# Side-chain replacements in a minibinder against a Eubacteriales polysaccharide biosynthesis protein

The target is a polysaccharide biosynthesis protein from Eubacteriales, or possibly one domain of it.

Target sequence: IDDFVGRAPIITNSRELSNYIVGKVNLITGGGGSIGSELCRQIAGFNTKELIIVDNYENNAYSIQQELLRKYKNKLDLKTVIASIREEKRMDEIFNKYKPEVVFHAAAHKHVPLMELSPGEAIKNNIFGTLNIAGLSSKYRAKKFVLIST

Starting minibinder sequence: MIIIILAENLKPDPDSPNSYLADATVIYIDDDGDFEIKEYSDFKVKIDKEKKSVSFSNGDDFDLDLDWGSDDDIKRVIVLYSDGNLIIYIEYFN

In silico complex, binder last:
Amino acid sequence: IDDFVGRAPIITNSRELSNYIVGKVNLITGGGGSIGSELCRQIAGFNTKELIIVDNYENNAYSIQQELLRKYKNKLDLKTVIASIREEKRMDEIFNKYKPEVVFHAAAHKHVPLMELSPGEAIKNNIFGTLNIAGLSSKYRAKKFVLIST
Amino acid sequence: MIIIILAENLKPDPDSPNSYLADATVIYIDDDGDFEIKEYSDFKVKIDKEKKSVSFSNGDDFDLDLDWGSDDDIKRVIVLYSDGNLIIYIEYFN
Repeated sequence: IDDFVGRAPIITNSRELSNYIVGKVNLITGGGGSIGSELCRQIAGFNTKELIIVDNYENNAYSIQQELLRKYKNKLDLKTVIASIREEKRMDEIFNKYKPEVVFHAAAHKHVPLMELSPGEAIKNNIFGTLNIAGLSSKYRAKKFVLIST
Repeated sequence: MIIIILAENLKPDPDSPNSYLADATVIYIDDDGDFEIKEYSDFKVKIDKEKKSVSFSNGDDFDLDLDWGSDDDIKRVIVLYSDGNLIIYIEYFN
């Protein structure tokens, strides 16, 4: 059963965004999840300068890493970092080290009502994580910040 | 378009009942990944739960009135109160 529910590939639906990925340092938060790993596959198919996958679940992150290294070998400069997007100091160190130019932030906003006045803890964590990553993207002068919303 | 507003240091506005003044960080994210972060002092916040509306104003170049009960362009609004801070996430249909 397809977890994407027939969803079209995210990047191939935007010619302009595809042009910004080539030759750039790309960082993906949540890259080990279902949507994030598909995004990693799509970005790896572009001629990127570097791809950094950030995820807090080690098994999922290394699974996508092994898949991409097997397919692309030395043609892909791939880094995998185990970290939580809520860890402000850790994420600051990661942004300082890699200086990403394009940031893809995979966020899960599935089935959220039009108005949400008292969101659950998972939604709170996603919003706080988004604030942290957007702030770092600005601090380290990333050119693009793409929030992946479902 | 996504807009995220973080309002901190909320204080009642002495000149306007049911309004607050805050230090605000506003994040704009467009559909092409272009984004901007702006910071404001004395950001006015008014929330009317009965009308399903909220307004934000810096008294100058920013004025945002959300009436998500009647605005067809809005896909999602999340209002979060946490540790004395107000966070509003607004997502528009593309």

All structures and binding outcomes here are computational predictions, and none has been tested by experiment.

## 1. Ile37Tyr

Replacing Ile37, on the binder's third strand, with tyrosine is predicted to strengthen binding. Isoleucine touches only the target's Ser138, whereas the ring also covers Ala134 and Gly135, small helical residues that probably leave room for it. The pose shifts as well: the binder's Leu6 meets the target's Phe128 and Leu131, and Thr25 meets Leu131, while Ile4, Leu80 and Ser82 lose contacts. The gain may therefore reflect both the ring and the new seating. This mutant becomes the template, the design on which further replacements are made.

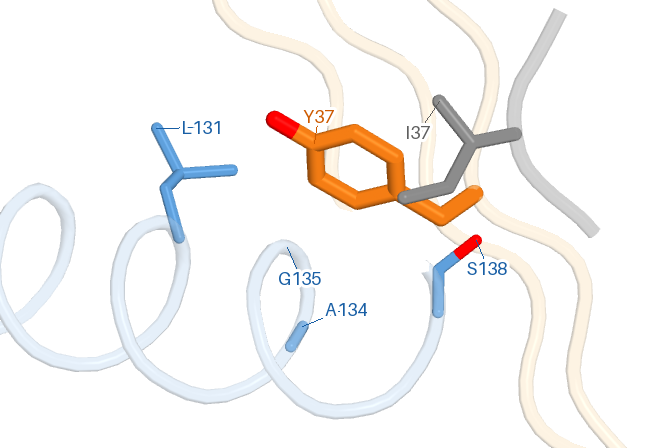
Ile37Tyr, with the old side chain in gray, the new one in orange and the target's Leu131, Ala134, Gly135 and Ser138 in blue. Throughout, dashed lines are the polar contacts of just the one model drawn; the discussion ignores those that don't recur across predictions.

## 2. Arg76Asp

The Arg76Asp mutant underperforms badly in silico, with no reliable binding mode. In the template, Arg76 on the seventh strand lies against the target's Phe128, close to the like charge of Lys124. Aspartate might seem the better partner for a lysine, but it is short and poorly suited to strands. Losing arginine's long contact surface plausibly outweighs any electrostatic benefit. The template keeps Arg76.

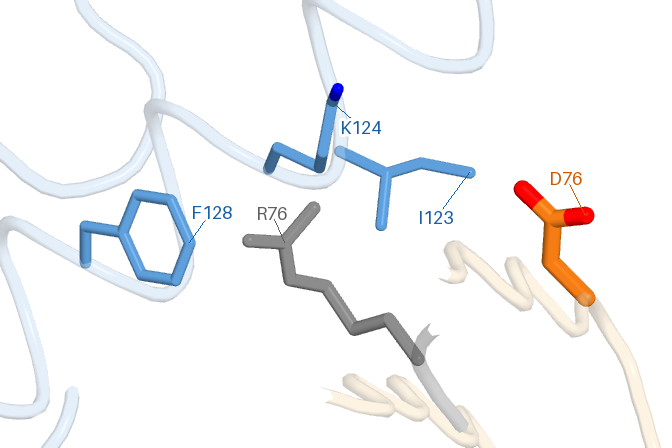
Arg76Asp laid onto the template's pose, with the target's Ile123, Lys124 and Phe128.

## 3. Ile27Leu

With Ile27Leu on the second strand, the binder is predicted to bind better. Both isomers contact the target's Leu131 and Ala134, but in the mutant the binder's Ile4 and Tyr37 also close onto Leu131. Leucine branches one carbon farther from the backbone, which may let these neighbors fit more snugly around the helix. The replacement is retained, making Ile37Tyr/Ile27Leu the template.

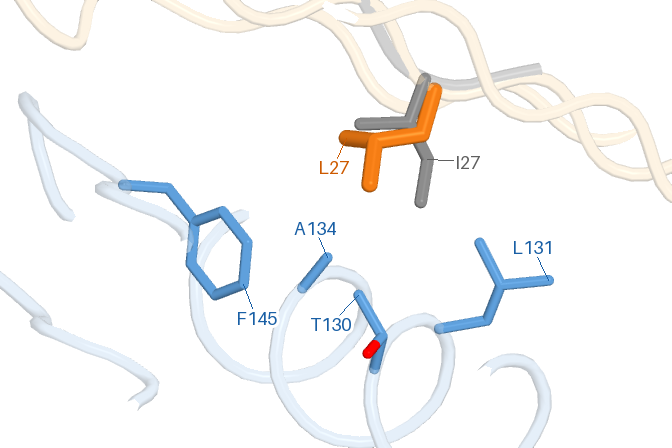
Ile27Leu beside the target's Thr130, Leu131, Ala134 and Phe145.

## 4. Ile29Val

Ile29Val leaves predicted binding essentially unchanged. Valine, one carbon smaller, preserves this second-strand position's contact with the target's Phe145, so a compact nonpolar group appears sufficient. Elsewhere, the binder's Leu80, Ser82 and Asp83 engage the target's Lys124, while Ile4, Thr25 and Asp34 each give up a contact. The template is unchanged.

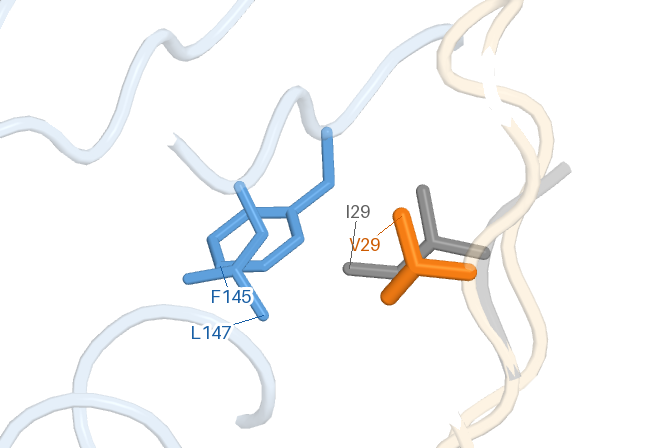
Ile29Val near the target's Phe145 and Leu147.

## 5. Ile2Lys

Lysine in place of Ile2, on the first strand, is computed to be neutral. It touches the target's Leu147 as isoleucine does, presumably through its hydrocarbon stem, with the charged tip free to reach solvent. The binder's Ser82 and Asp83 form polar interactions with the target's Lys124, but Asp83 also nears the like-charged Glu121, and Thr25 and Asp34 lose contacts. Ile2 stays.

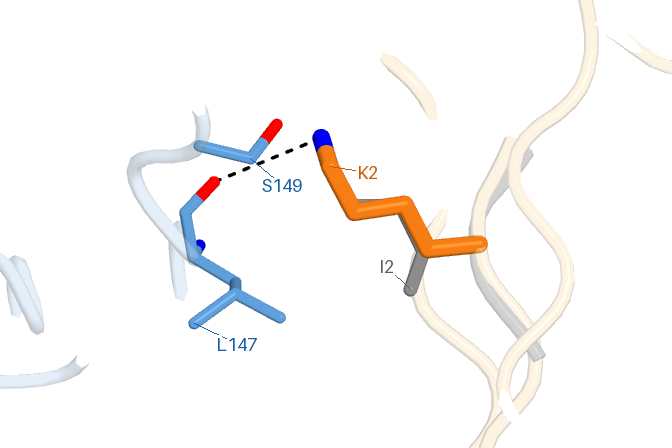
Ile2Lys with the target's Leu147 and Ser149.

## 6. Glu91Ala

Glu91Ala is predicted to weaken binding severely. In the template, Glu91 on the eighth strand rests against the target's Lys124 and forms a salt bridge with it. Alanine has neither the reach nor the charge, and keeps no stable target contact. The pose moves, and the binder's Ile4, Thr25 and Asp34 also lose contacts, suggesting that the ion pair helps position the whole sheet. The mutant is discarded.

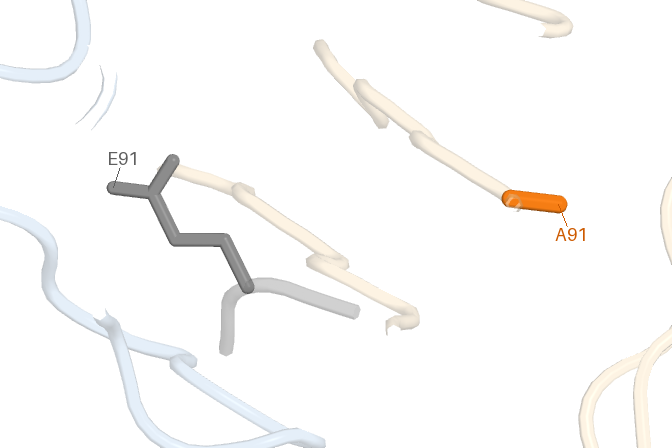
Glu91Ala, with the template laid onto the mutant's pose and no target residue near enough to draw.

## 7. Ile78Tyr

The Ile78Tyr mutant performs on a par with the template in silico. From the seventh strand, isoleucine contacts the target's Ile123, Lys124 and Ile127, and tyrosine exchanges Ile123 for Phe128. The binder's Arg76 also loses its close approach to Lys124. The ring appears to trade one hydrophobic contact for another of similar value, and it is not adopted.

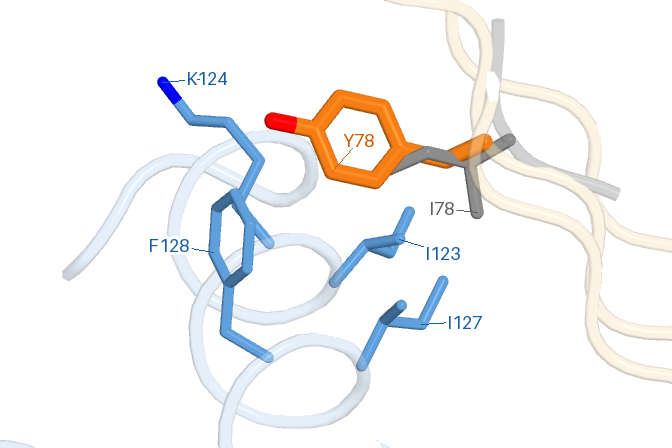
Ile78Tyr against the target's Ile123, Lys124, Ile127 and Phe128.

## 8. Leu27Gln

Leu27Gln is computed to be strongly unfavorable, and the complex cannot be modelled with confidence. Leucine sits against the target's Leu131 and Ala134, where an amide of similar size would probably lose water without finding hydrogen-bond partners. Together with Ile27Leu, this suggests that the position needs a nonpolar side chain and is sensitive to its shape. Leu27 remains.

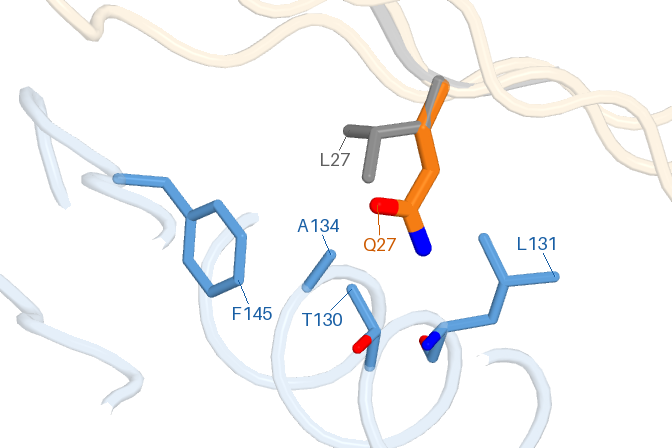
Leu27Gln superimposed on the template's pose, with the target's Thr130, Leu131, Ala134 and Phe145.

## 9. Ile4Leu

Exchanging Ile4 for leucine makes no appreciable difference to predicted binding. This first-strand residue keeps its contacts with the target's Ile127 and Leu131 and adds Thr130. Either isomer seems to cover the hydrophobic patch adequately, and the added contact brings no evident benefit. The template retains isoleucine.

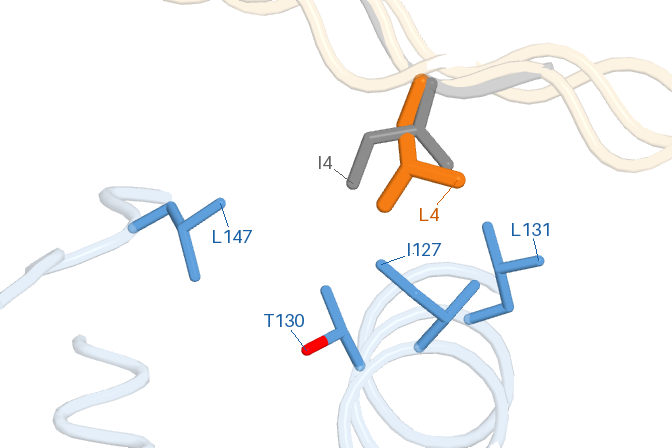
Ile4Leu among the target's Ile127, Thr130, Leu131 and Leu147.

## 10. Phe35Asn

The binder is predicted to bind far worse with Phe35Asn, and no dependable pose emerges. Phe35, on the third strand, spans the target's helical Ser137 and Ser138, the loop residue Lys143, and Lys144 and Phe145 on the following strand. Small, polar asparagine probably cannot fill this junction between helix and strand. The replacement is dropped.

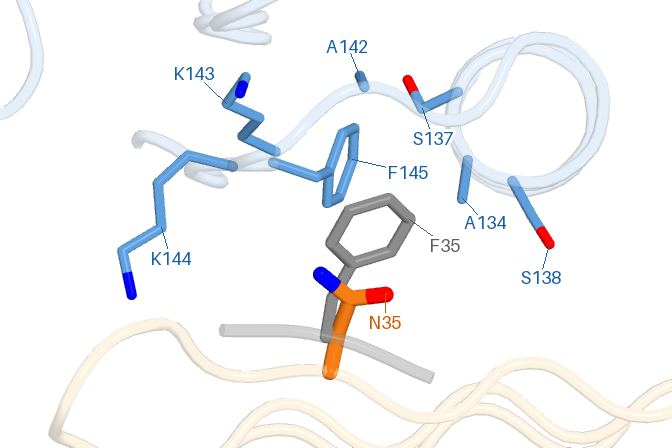
Phe35Asn with the target's Ser137, Ser138, Lys143, Lys144 and Phe145.

## 11. Ile2Val

Ile2Val has a negligible effect on computed binding. The shorter side chain only grazes the target's Leu147, which isoleucine contacts more fully. Since lysine is also tolerated here, this contact seems to contribute little. The template stays as it is.

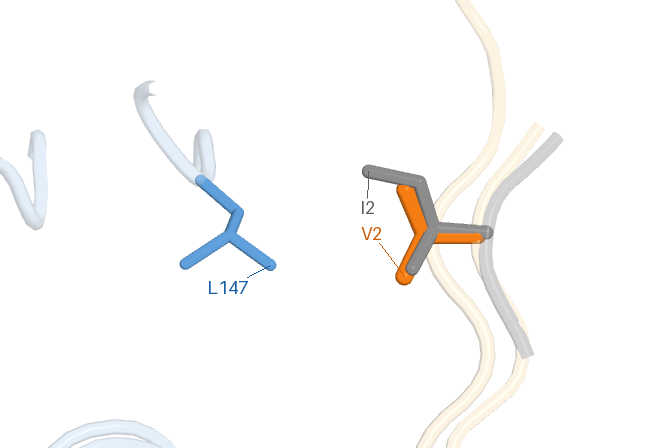
Ile2Val beside the target's Leu147.

## 12. Ile29Arg

Arginine at position 29 is predicted to weaken binding drastically, leaving the binder's placement uncertain. Isoleucine and valine both offer a compact nonpolar surface to the target's Phe145. Arginine is much longer and carries a charge that is costly to bury, and either property could disrupt the fit. Ile29 is kept.

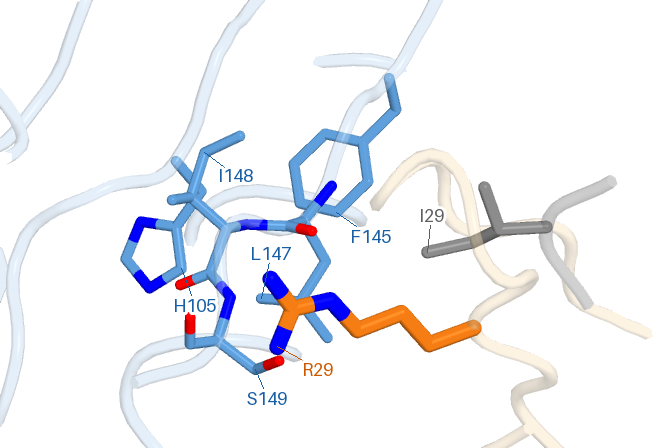
Ile29Arg laid onto the template's pose, with the target's His105, Phe145, Leu147, Ile148 and Ser149.

## 13. Phe35Pro

Phe35Pro falls far below the template in silico and yields no trustworthy complex. Like asparagine, proline removes the ring that reaches from the target's Ser137 to Phe145. It also lacks a backbone NH and may distort the third strand, where the binder's Gly33 hydrogen-bonds to the backbone of Phe145. Loss of the ring is the simplest explanation common to both mutants, and Phe35 stays.

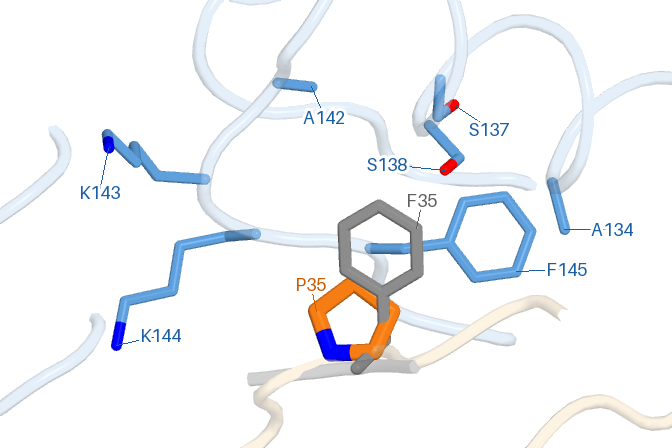
Phe35Pro overlaid on the template's pose, with the target's Ser137, Ser138, Lys143, Lys144 and Phe145.

## 14. Asp31Asn

Asp31Asn is computed to be neither favorable nor unfavorable. This loop residue only brushes the target's Ser14 in either form, so its charge seems to matter little. The binder's Phe35 gains a contact with the target's Ala142, without evident benefit. The replacement is not carried forward.

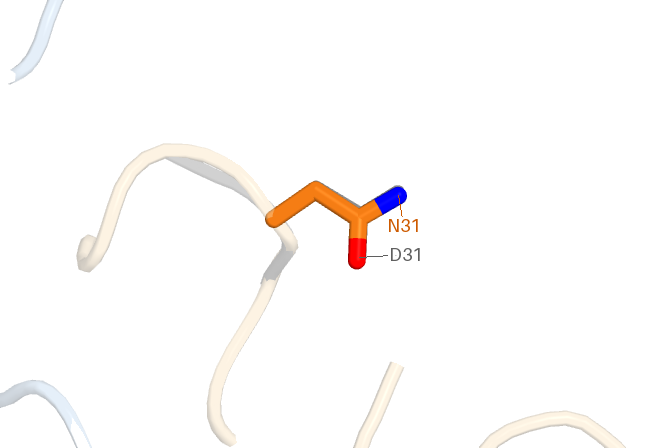
Asp31Asn, with no target residue close enough to be shown.

## 15. Trp68Phe

The Trp68Phe mutant is predicted to bind about as well as the template. Neither ring at this loop position makes lasting contact with the target. The binder's Phe35, Leu80 and Ser82 gain contacts while Ile2, Ile4 and Thr25 lose some, an indirect rearrangement with no apparent net effect. Trp68 is retained.

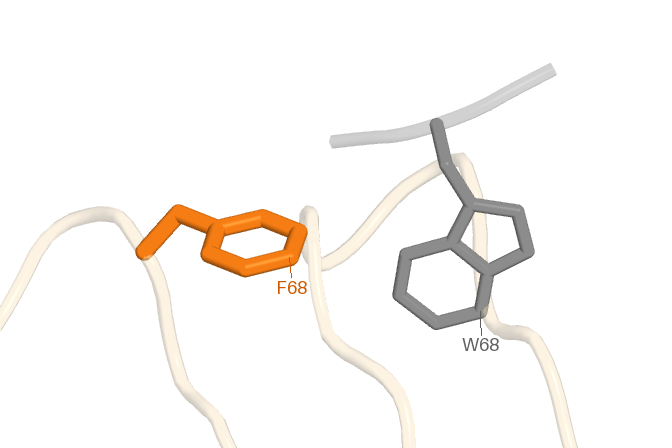
Trp68Phe, with the template laid onto the mutant's pose and no target residue within drawing range.

## 16. Ile29Lys

Ile29Lys is computed to be highly unfavorable, with no credible docking arrangement. As with arginine, a long cationic side chain replaces the compact group that meets the target's Phe145. Lysine is tolerated at the binder's position 2, so position 29 probably offers less room or less access to water. The template is unaltered.

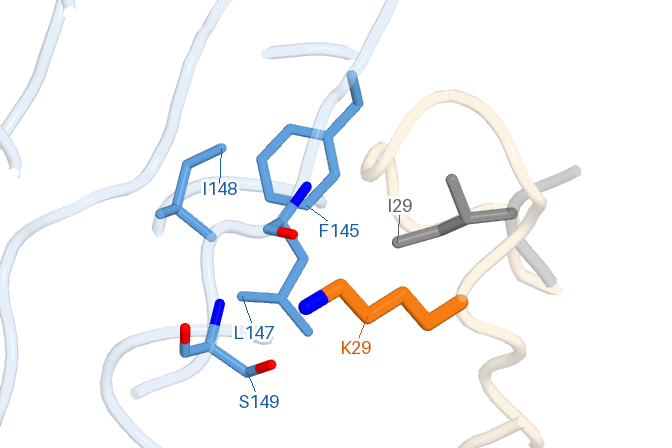
Ile29Lys placed on the template's pose, with the target's Phe145, Leu147, Ile148 and Ser149.

## 17. Leu6Val

With Leu6Val on the first strand, predicted binding holds steady. Valine still reaches the target's Phe128 and Leu131, so leucine's extra length appears dispensable. Elsewhere, the binder's Phe35 picks up the target's Ala142, Asp34 loses its packing contact with Lys144, and Arg76 no longer lies close to Lys124. Leu6 is kept.

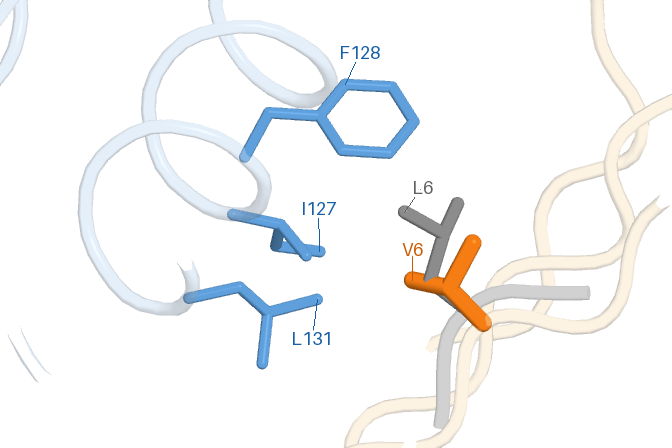
Leu6Val next to the target's Ile127, Phe128 and Leu131.

## The best design and what the target favors

The best design is Ile37Tyr/Ile27Leu, which has a confidently modelled interface and is predicted to bind far better than the starting minibinder.

Final sequence: MIIIILAENLKPDPDSPNSYLADATVLYIDDDGDFEYKEYSDFKVKIDKEKKSVSFSNGDDFDLDLDWGSDDDIKRVIVLYSDGNLIIYIEYFN

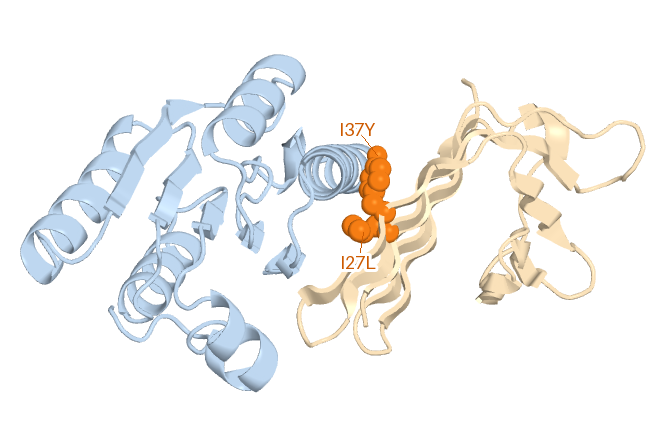
The final complex, with the target in pale blue, the binder in pale orange and the side chains of Ile37Tyr and Ile27Leu as orange spheres.

The predictions favor a binder sheet that covers the target's helical face from Ile123 to Ser138 and pairs, through the backbone of Gly33, with the target's strand at Phe145. On the binder, they favor leucine at position 27 against Leu131 and Ala134, isoleucine or valine at 29 against Phe145, phenylalanine at 35 in the helix–strand junction, and tyrosine at 37 over Ala134 and Gly135. Near the target's Lys124, they favor keeping both the Glu91 salt bridge and Arg76, which lies against Phe128 despite the neighboring like charge.

Binder positions 4, 6 and 78 accept the alternative hydrophobic residues tried, and positions 2, 31 and 68 appear to offer little leverage. The predictions argue against a polar residue at 27, a long positive side chain at 29, removal of the ring at 35, aspartate at 76 and truncation of Glu91.